The target was a bacterial acylphosphatase: MPTIATRRYLISGMVQGVGFRWFTQAEGNRLGVSGWVRNLPSGQVEAVARGTASQLDAFESMLRQGPDGAFVTDLHFSENSDDLTGLTSFEIRS

The starting nanobody, numbered sequentially along the chain, was: EVQLVESGGGLVQPGGSLRLSCAASGVTGSVLAMGWFRQAPGKGREFVATHIIKNGIKRTNYADSVKGRFTISRDNAGNSVYLQMNSLRAEDTAVYYCLFVIRDRRSGGRPVMYWGQGTQVTVSS

The predicted pose of the binder on its target:
């Protein structure tokens, strides 16, 4: 039986203003991962994502690649206990 | 150790021009990206222009707010990046930071971002 998890990602690099949030939303929806993504004042991108381990591993792989205009230098994640049960899609937040 | 030195900032009237320079020293690996970010008082750091080498493909990107007015260029021999800023507006006032992404052998081959100390650009009538 697949286990559902929630992970919080912090993505560093040349990742803001380069279509990263749109890319993240599109990949989340394509992979069946729910959650959200936003820009941080630090210059990082933050994403919180809920799905199976397999879905989240695929999602993480796409985040590390990023869109063509981005350059990801580091990605950290943690297991997250936040309840995202109400979300059925992947959103961009401010 | 990698060190970045920015120069070329200053006070200029609206419609004026400035050219920012940034030289990287101590580079012992490959430069994968270089560019410019800016931060206005009370705001987050904002992307301005970048030059990225990814999978052998060179790409240049600009923030929408500066397209047509700013031009990024580089001198690979000196590990230098430049920002030509034309038609300056009051909203361009900020501290401008240069950025290099370098793959250093000492980091185990991982890319590392290096930031300069910043140079102030003030556009005021």
């Amino acid at each position: 039986m697949p286990t559902i998890a929630t992970r919080r990602y912090l993505i560093s690099g040349m990742v803001q203003g380069v279509g990263f949030r749109w890319f993240t939303q599109a990949e989340g929806n394509r992979l069946g991962v729910s959650g959200w993504v936003r820009n941080l004042p630090s210059g990082q991108v933050e994403a919180v994502a809920r799905g199976t381990a397999s879905q989240l591993d695929a999602f993480e792989s796409m985040l590390r690649q990023g869109p063509d205009g981005a350059f990801v230098t580091d990605l950290h994640f943690s297991e997250n206990s936040d309840d995202l049960t109400g979300l059925t899609s992947f959103e961009i937040r401010s | 150790e990698v060190q970045l030195v920015e120069s070329g900032g200053g006070l200029v009237q609206p419609g004026g021009s400035l050219r920012l320079s940034c030289a990287a020293s101590g580079v012992t690996g490959s430069v994968l990206a270089m560019g410019w970010f800016r931060q206005a008082p009370g705001k987050g750091r904002e992307f301005v222009a970048t030059h990225i080498i990814k999978n052998g493909i060179k790409r240049t990107n600009y923030a929408d707010s500066v397209k047509g007015r700013f031009t990024i260029s580089r001198d690979n021999a000196g590990n230098s990046v430049y920002l030509q800023m034309n038609s300056l507006r009051a909203e361009d006032t900020a501290v401008y930071y240069c950025l290099f992404v370098i793959r250093d052998r000492r980091s185990g081959g991982r890319p590392v971002m290096y930031w300069g100390q910043g140079t102030q650009v003030t556009v005021s009538s």

All structures and binding effects reported here were predicted by computation, not measured.

The mutant with arginine 59 to isoleucine was predicted to be a hit comparable to the baseline, the starting design. In CDR2, Arg59 had formed a salt bridge with Asp68 in a target loop, and isoleucine packed against that residue instead. The charge pair appeared dispensable, but the edit brought no gain and was not kept.

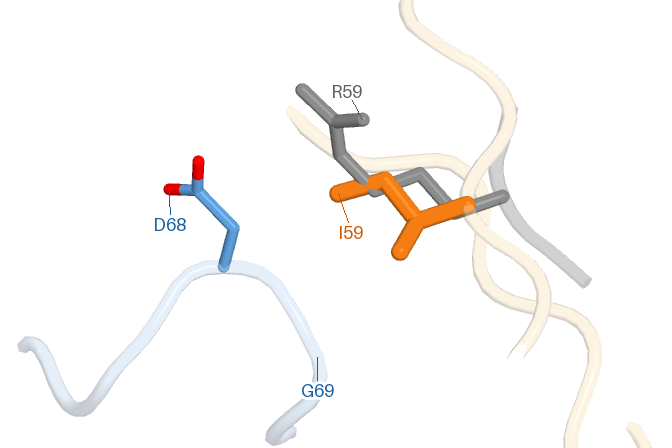
Arginine 59 to isoleucine near Asp68 and Gly69, with the old side chain gray, the new one orange and target residues blue. Only one of the repeated predictions is pictured each time, with dashes for its possible hydrogen bonds; only those that persist from model to model count as bonds in the text.

In silico, isoleucine 52 to phenylalanine with leucine 99 to tyrosine lowered affinity. Ile52 in CDR2 had packed on the target's Phe71, and Leu99 in CDR3 on its Met14, both strand residues. The mutant could not be placed reliably, perhaps because a ring crowded one of these hydrophobic contacts.

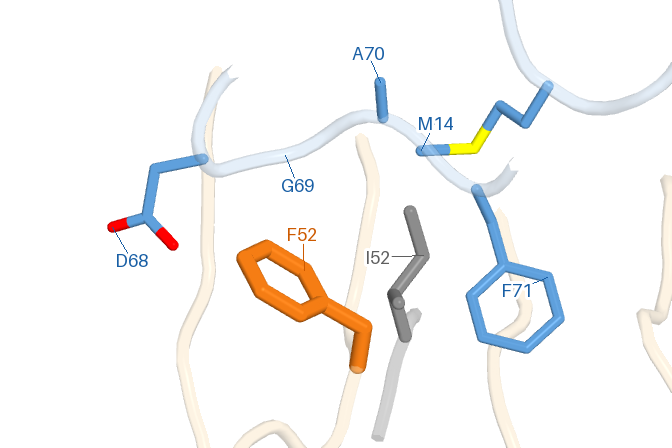
Isoleucine 52 to phenylalanine near the target's Met14 and Phe71.

Relative to the baseline, glycine 35 to serine with proline 111 to lysine weakened the predicted association. Gly35 in CDR1 had made no consistent contact, while Pro111 in CDR3 had rested on the target's Phe71 and Thr73. No dependable complex emerged. A flexible, charged lysine may have suited that surface poorly, although serine could also have contributed.

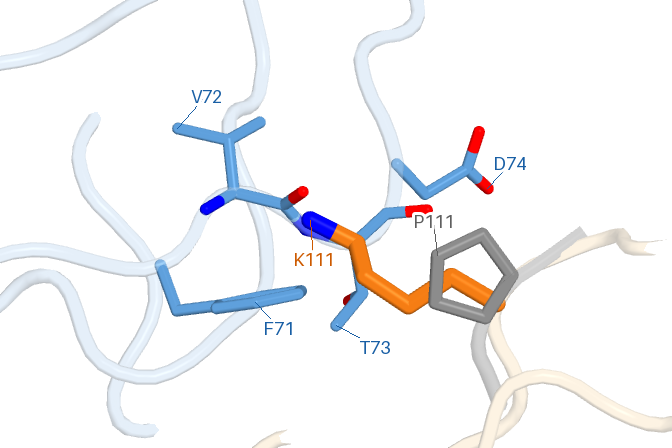
Proline 111 to lysine, laid onto the earlier pose, near the target's Phe71 and Thr73.

With isoleucine 52 to tyrosine and isoleucine 53 to asparagine, modelled binding deteriorated. Of these CDR2 neighbors, Ile52 had packed on the target's Phe71 and Ile53 had only grazed it. The mutant's placement was uncertain, again consistent with too little room for a ring at 52, though that edit was not isolated.

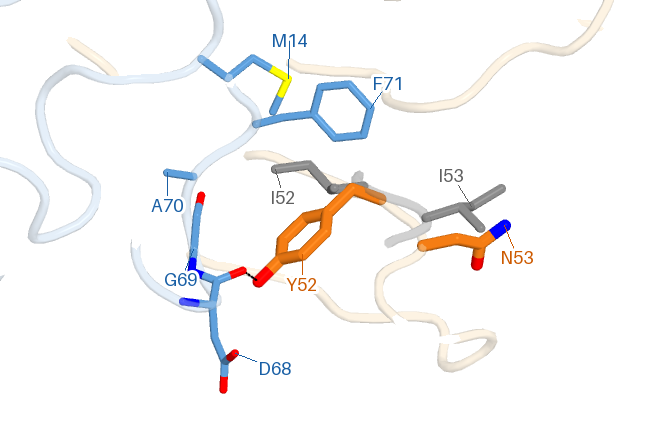
Isoleucine 52 to tyrosine and isoleucine 53 to asparagine near the target's Gly69 and Phe71.

With leucine 99 to tyrosine alone, the computed affinity fell. Leucine's contact with the target's Met14 gave way to an unreliable binding geometry. This edit could therefore have accounted for the earlier paired loss, and the larger, more polar ring probably fitted poorly against methionine.

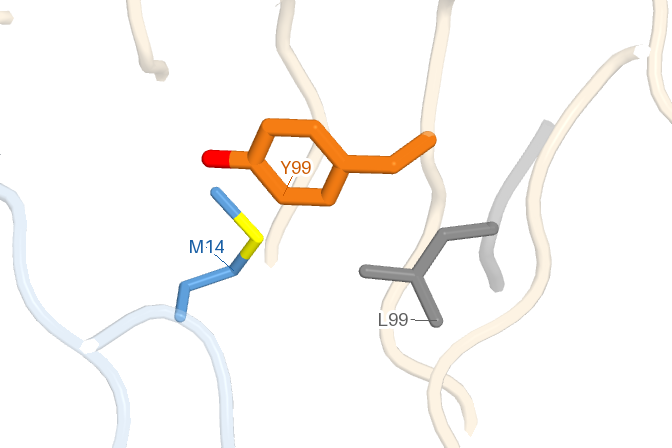
Leucine 99 to tyrosine beside the target's Met14.

Introducing isoleucine 52 to arginine was expected to make binding weaker. A compact hydrophobic contact with the target's Phe71 was exchanged for a long, charged side chain, and no convincing complex formed. Arginine's size or the cost of burying its charge may have been responsible.

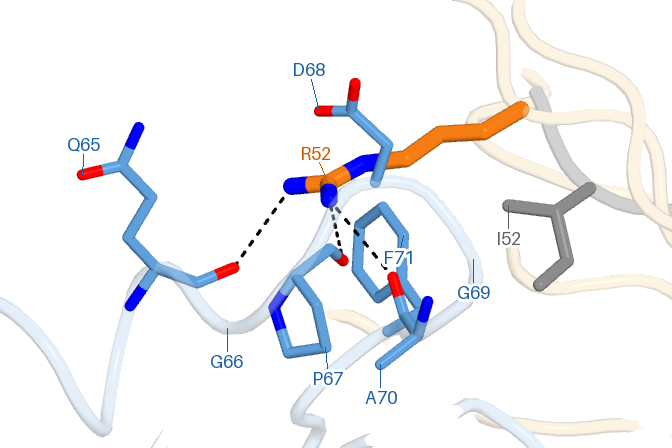
Isoleucine 52 to arginine beside the target's Gln65 to Phe71 segment.

The mutant with leucine 32 to phenylalanine and methionine 113 to leucine was a stronger predicted hit than the baseline. Residue 32 in CDR1 still packed on the target's Phe71, now ring against ring, and residue 113 in CDR3 shifted from the target's Gly13 to Met14. Either could have improved the hydrophobic fit. Both edits entered the baseline.

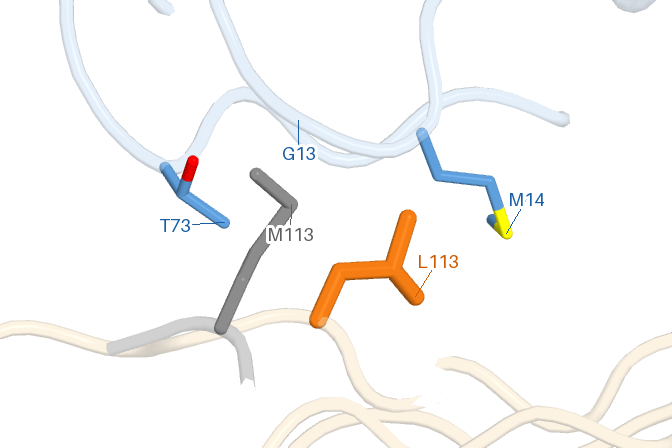
Methionine 113 to leucine near the target's Gly13, Met14 and Thr73.

In silico, leucine 113 to phenylalanine lowered affinity sharply. Leucine had packed on the target's Met14, whereas the mutant had no trustworthy placement. The space beside this strand apparently accommodated methionine or leucine but not a rigid ring.

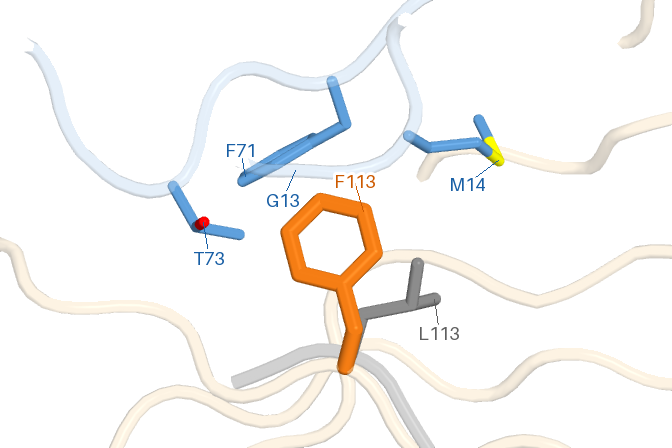
Leucine 113 to phenylalanine, laid onto the earlier pose, near the target's Gly13 and Met14.

Relative to the baseline, isoleucine 53 to valine with arginine 110 to leucine left the predicted association about the same. Residue 53 still only brushed the target's Phe71. Residue 110 in CDR3 lost a salt bridge to the target's Asp74 and made no lasting contact in exchange, suggesting that this bridge contributed little. Neither edit was kept.

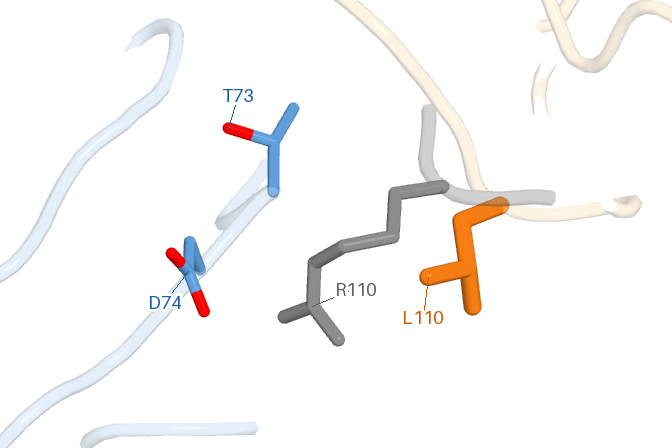
Arginine 110 to leucine near the target's Thr73 and Asp74.

Phenylalanine 32 to tyrosine with isoleucine 52 to threonine worsened modelled binding. Tyr32 preserved the contact with the target's Phe71. Ile52, however, had packed on the target's Met14, Gly69 and Phe71, and threonine only skimmed Met14. The smaller, polar residue at 52 was thus the likelier cause.

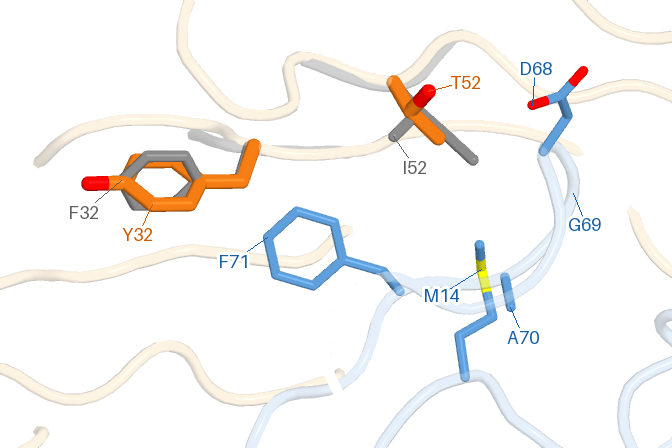
Isoleucine 52 to threonine and phenylalanine 32 to tyrosine near the target's Met14, Gly69 and Phe71.

With phenylalanine 32 to leucine and lysine 54 to arginine, the computed affinity dropped. Lys54 in CDR2 had hydrogen bonded to the target backbone at Gln65, Pro67 and Ala70 and packed on Phe71, but arginine scarcely reached Gln65. Leu32 stayed on Phe71, and the binder's Pro111 picked up Thr73. Lysine's compact amine probably suited the backbone carbonyls better than a broad guanidinium, although the lost ring at 32 may also have mattered.

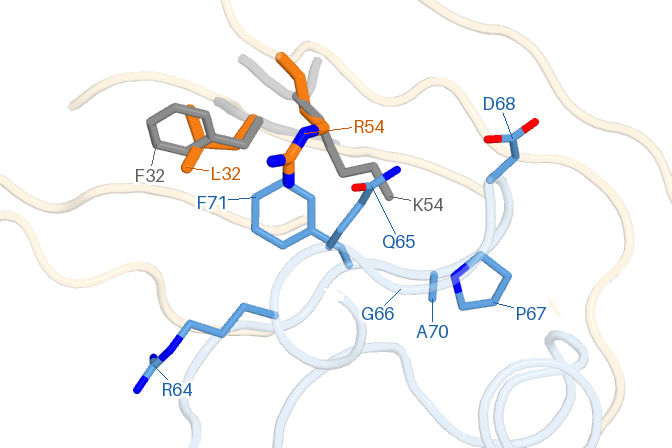
Lysine 54 to arginine and phenylalanine 32 to leucine near the target's Gln65, Pro67, Ala70 and Phe71.

Adding methionine 34 to phenylalanine and threonine 50 to serine was expected to make binding tighter. Residue 34 in CDR1 went from no consistent contact to a light touch on the target's Met14. In CDR2, Thr50 had packed on Met14, while serine only grazed it and Val18. The framework contacts also rearranged: the binder's Phe37 moved from Met14 and Val18 to Gln16 and Gly43, and its Phe47 gained packing on Gln16 but lost a backbone hydrogen bond to Gly17. The benefit may have come from this reseating, and both edits joined the baseline.

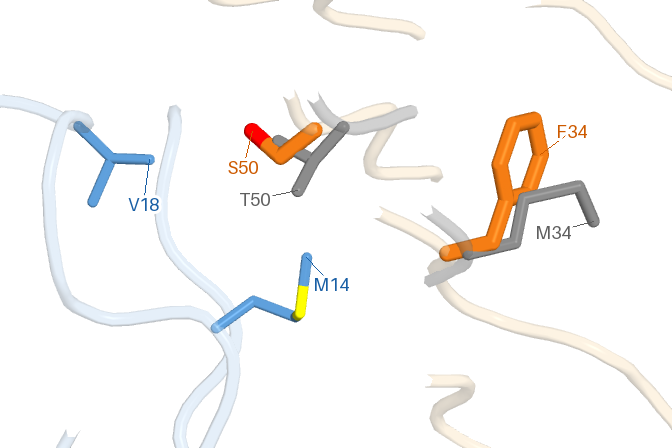
Threonine 50 to serine and methionine 34 to phenylalanine near the target's Met14 and Val18, with the old binder laid onto the new pose.

The mutant with isoleucine 52 to valine and valine 101 to tyrosine was a far weaker predicted hit than the baseline. Ile52 had packed on the target's Met14, Ala70 and Phe71, and Val101 in CDR3 on Phe71 and Thr73. No reliable complex was obtained, which could have reflected lost packing at 52 or crowding at 101.

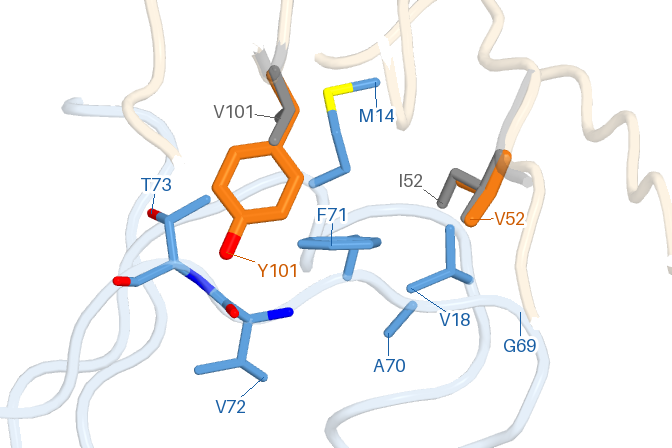
Isoleucine 52 to valine and valine 101 to tyrosine, laid onto the earlier pose, near the target's Met14, Phe71 and Thr73.

In silico, leucine 99 to threonine with leucine 113 to alanine greatly reduced affinity. Thr99 still packed on the target's Met14, joined by the binder's Val101, but residue 113 left Gly13 and only brushed Thr73. The binder's Phe37 also lost Gln16 and Gly43. Shrinking both leucines probably left the interface underfilled.

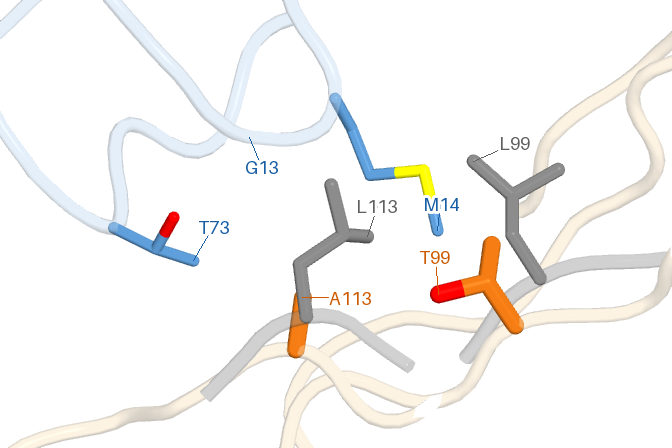
Leucine 113 to alanine and leucine 99 to threonine near the target's Gly13, Met14 and Thr73.

Relative to the baseline, phenylalanine 32 to leucine with glycine 35 to asparagine markedly weakened the predicted association. Phe32 had packed on the target's Phe71 and Gly35 had lightly touched Met14, but the mutant could not be positioned with confidence. As with the earlier serine, there may have been no room for a side chain at 35, though neither edit there was tested alone.

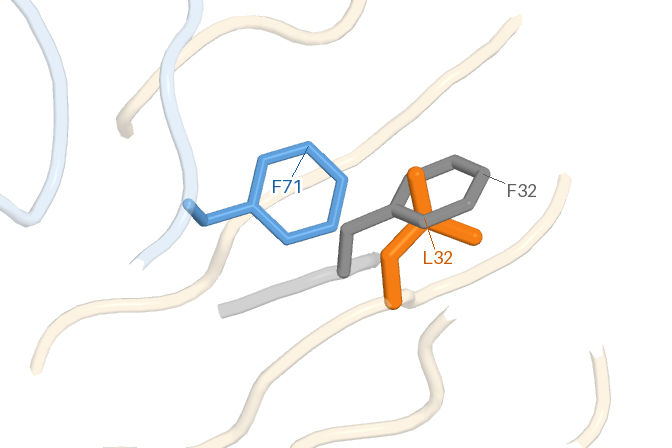
Phenylalanine 32 to leucine beside the target's Phe71.

With phenylalanine 32 to leucine and proline 111 to arginine, modelled binding deteriorated severely. Both positions still packed on the target's Phe71, and Arg111 added a hydrogen bond to the backbone of its Val72. The binder's Val101 gained Met14, while its Phe37 lost Gln16. These contacts did not explain so large a decline, but losing proline's rigidity or the ring at 32 may have contributed.

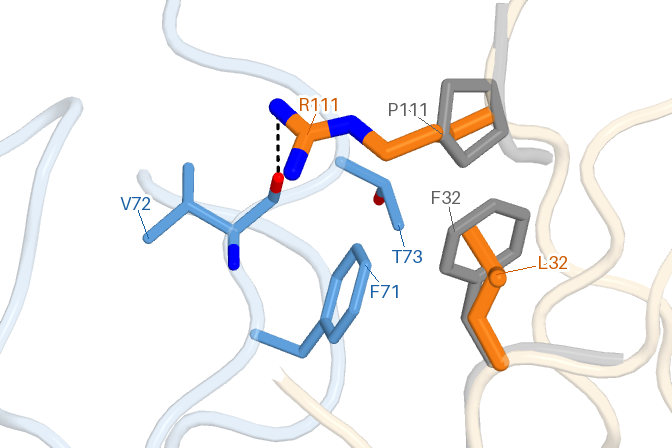
Proline 111 to arginine and phenylalanine 32 to leucine near the target's Phe71 and Val72.

With isoleucine 52 to valine alone, the computed affinity rose, and the edit was kept. Valine retained the target's Met14 and Phe71 and exchanged Ala70 for Gly69. The binder's Ser50 now packed on Met14, and its Lys54 on Asp68 and Phe71. A slightly smaller side chain that remained nonpolar, unlike threonine, apparently let CDR2 settle closer. This result also implicated Tyr101 in the earlier paired loss.

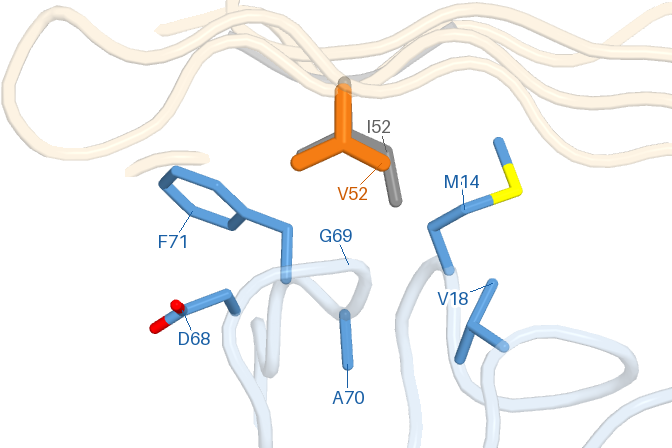
Isoleucine 52 to valine near the target's Met14, Gly69 and Phe71.

The best design overall carried Phe32, Phe34, Ser50, Val52 and Leu113. It formed a confidently modelled interface and was predicted to bind far better than the starting nanobody.

Its sequence was: EVQLVESGGGLVQPGGSLRLSCAASGVTGSVFAFGWFRQAPGKGREFVASHVIKNGIKRTNYADSVKGRFTISRDNAGNSVYLQMNSLRAEDTAVYYCLFVIRDRRSGGRPVLYWGQGTQVTVSS

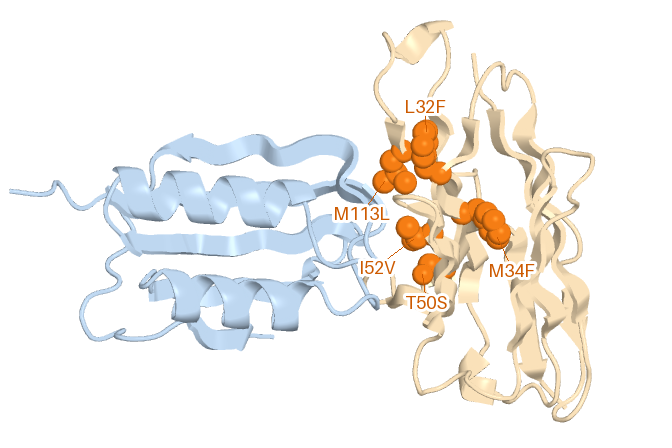
The final complex, with the target pale blue, the binder pale orange and side chains that differ from the start as orange spheres.

The predictions favored closely fitted hydrophobic packing around the target's Met14 and Phe71. On the binder, this meant valine at 52, leucine at 99 and 113, valine at 101 and proline at 111. Phe32, Phe34 and Ser50 were also favored, though only as parts of paired edits. Lys54 appeared to anchor CDR2 to the target backbone around Gln65 to Ala70, while framework Phe37 and Phe47 covered the Gln16 loop. The salt bridges from positions 59 and 110 seemed individually expendable.

The predictions argued against arginine at 52 and aromatic rings at 99, 113 and probably 101. Less certainly, because the edits came in pairs, they disfavored rings or threonine at 52, arginine at 54, side chains at 35, basic residues at 111 and shrinking both CDR3 leucines.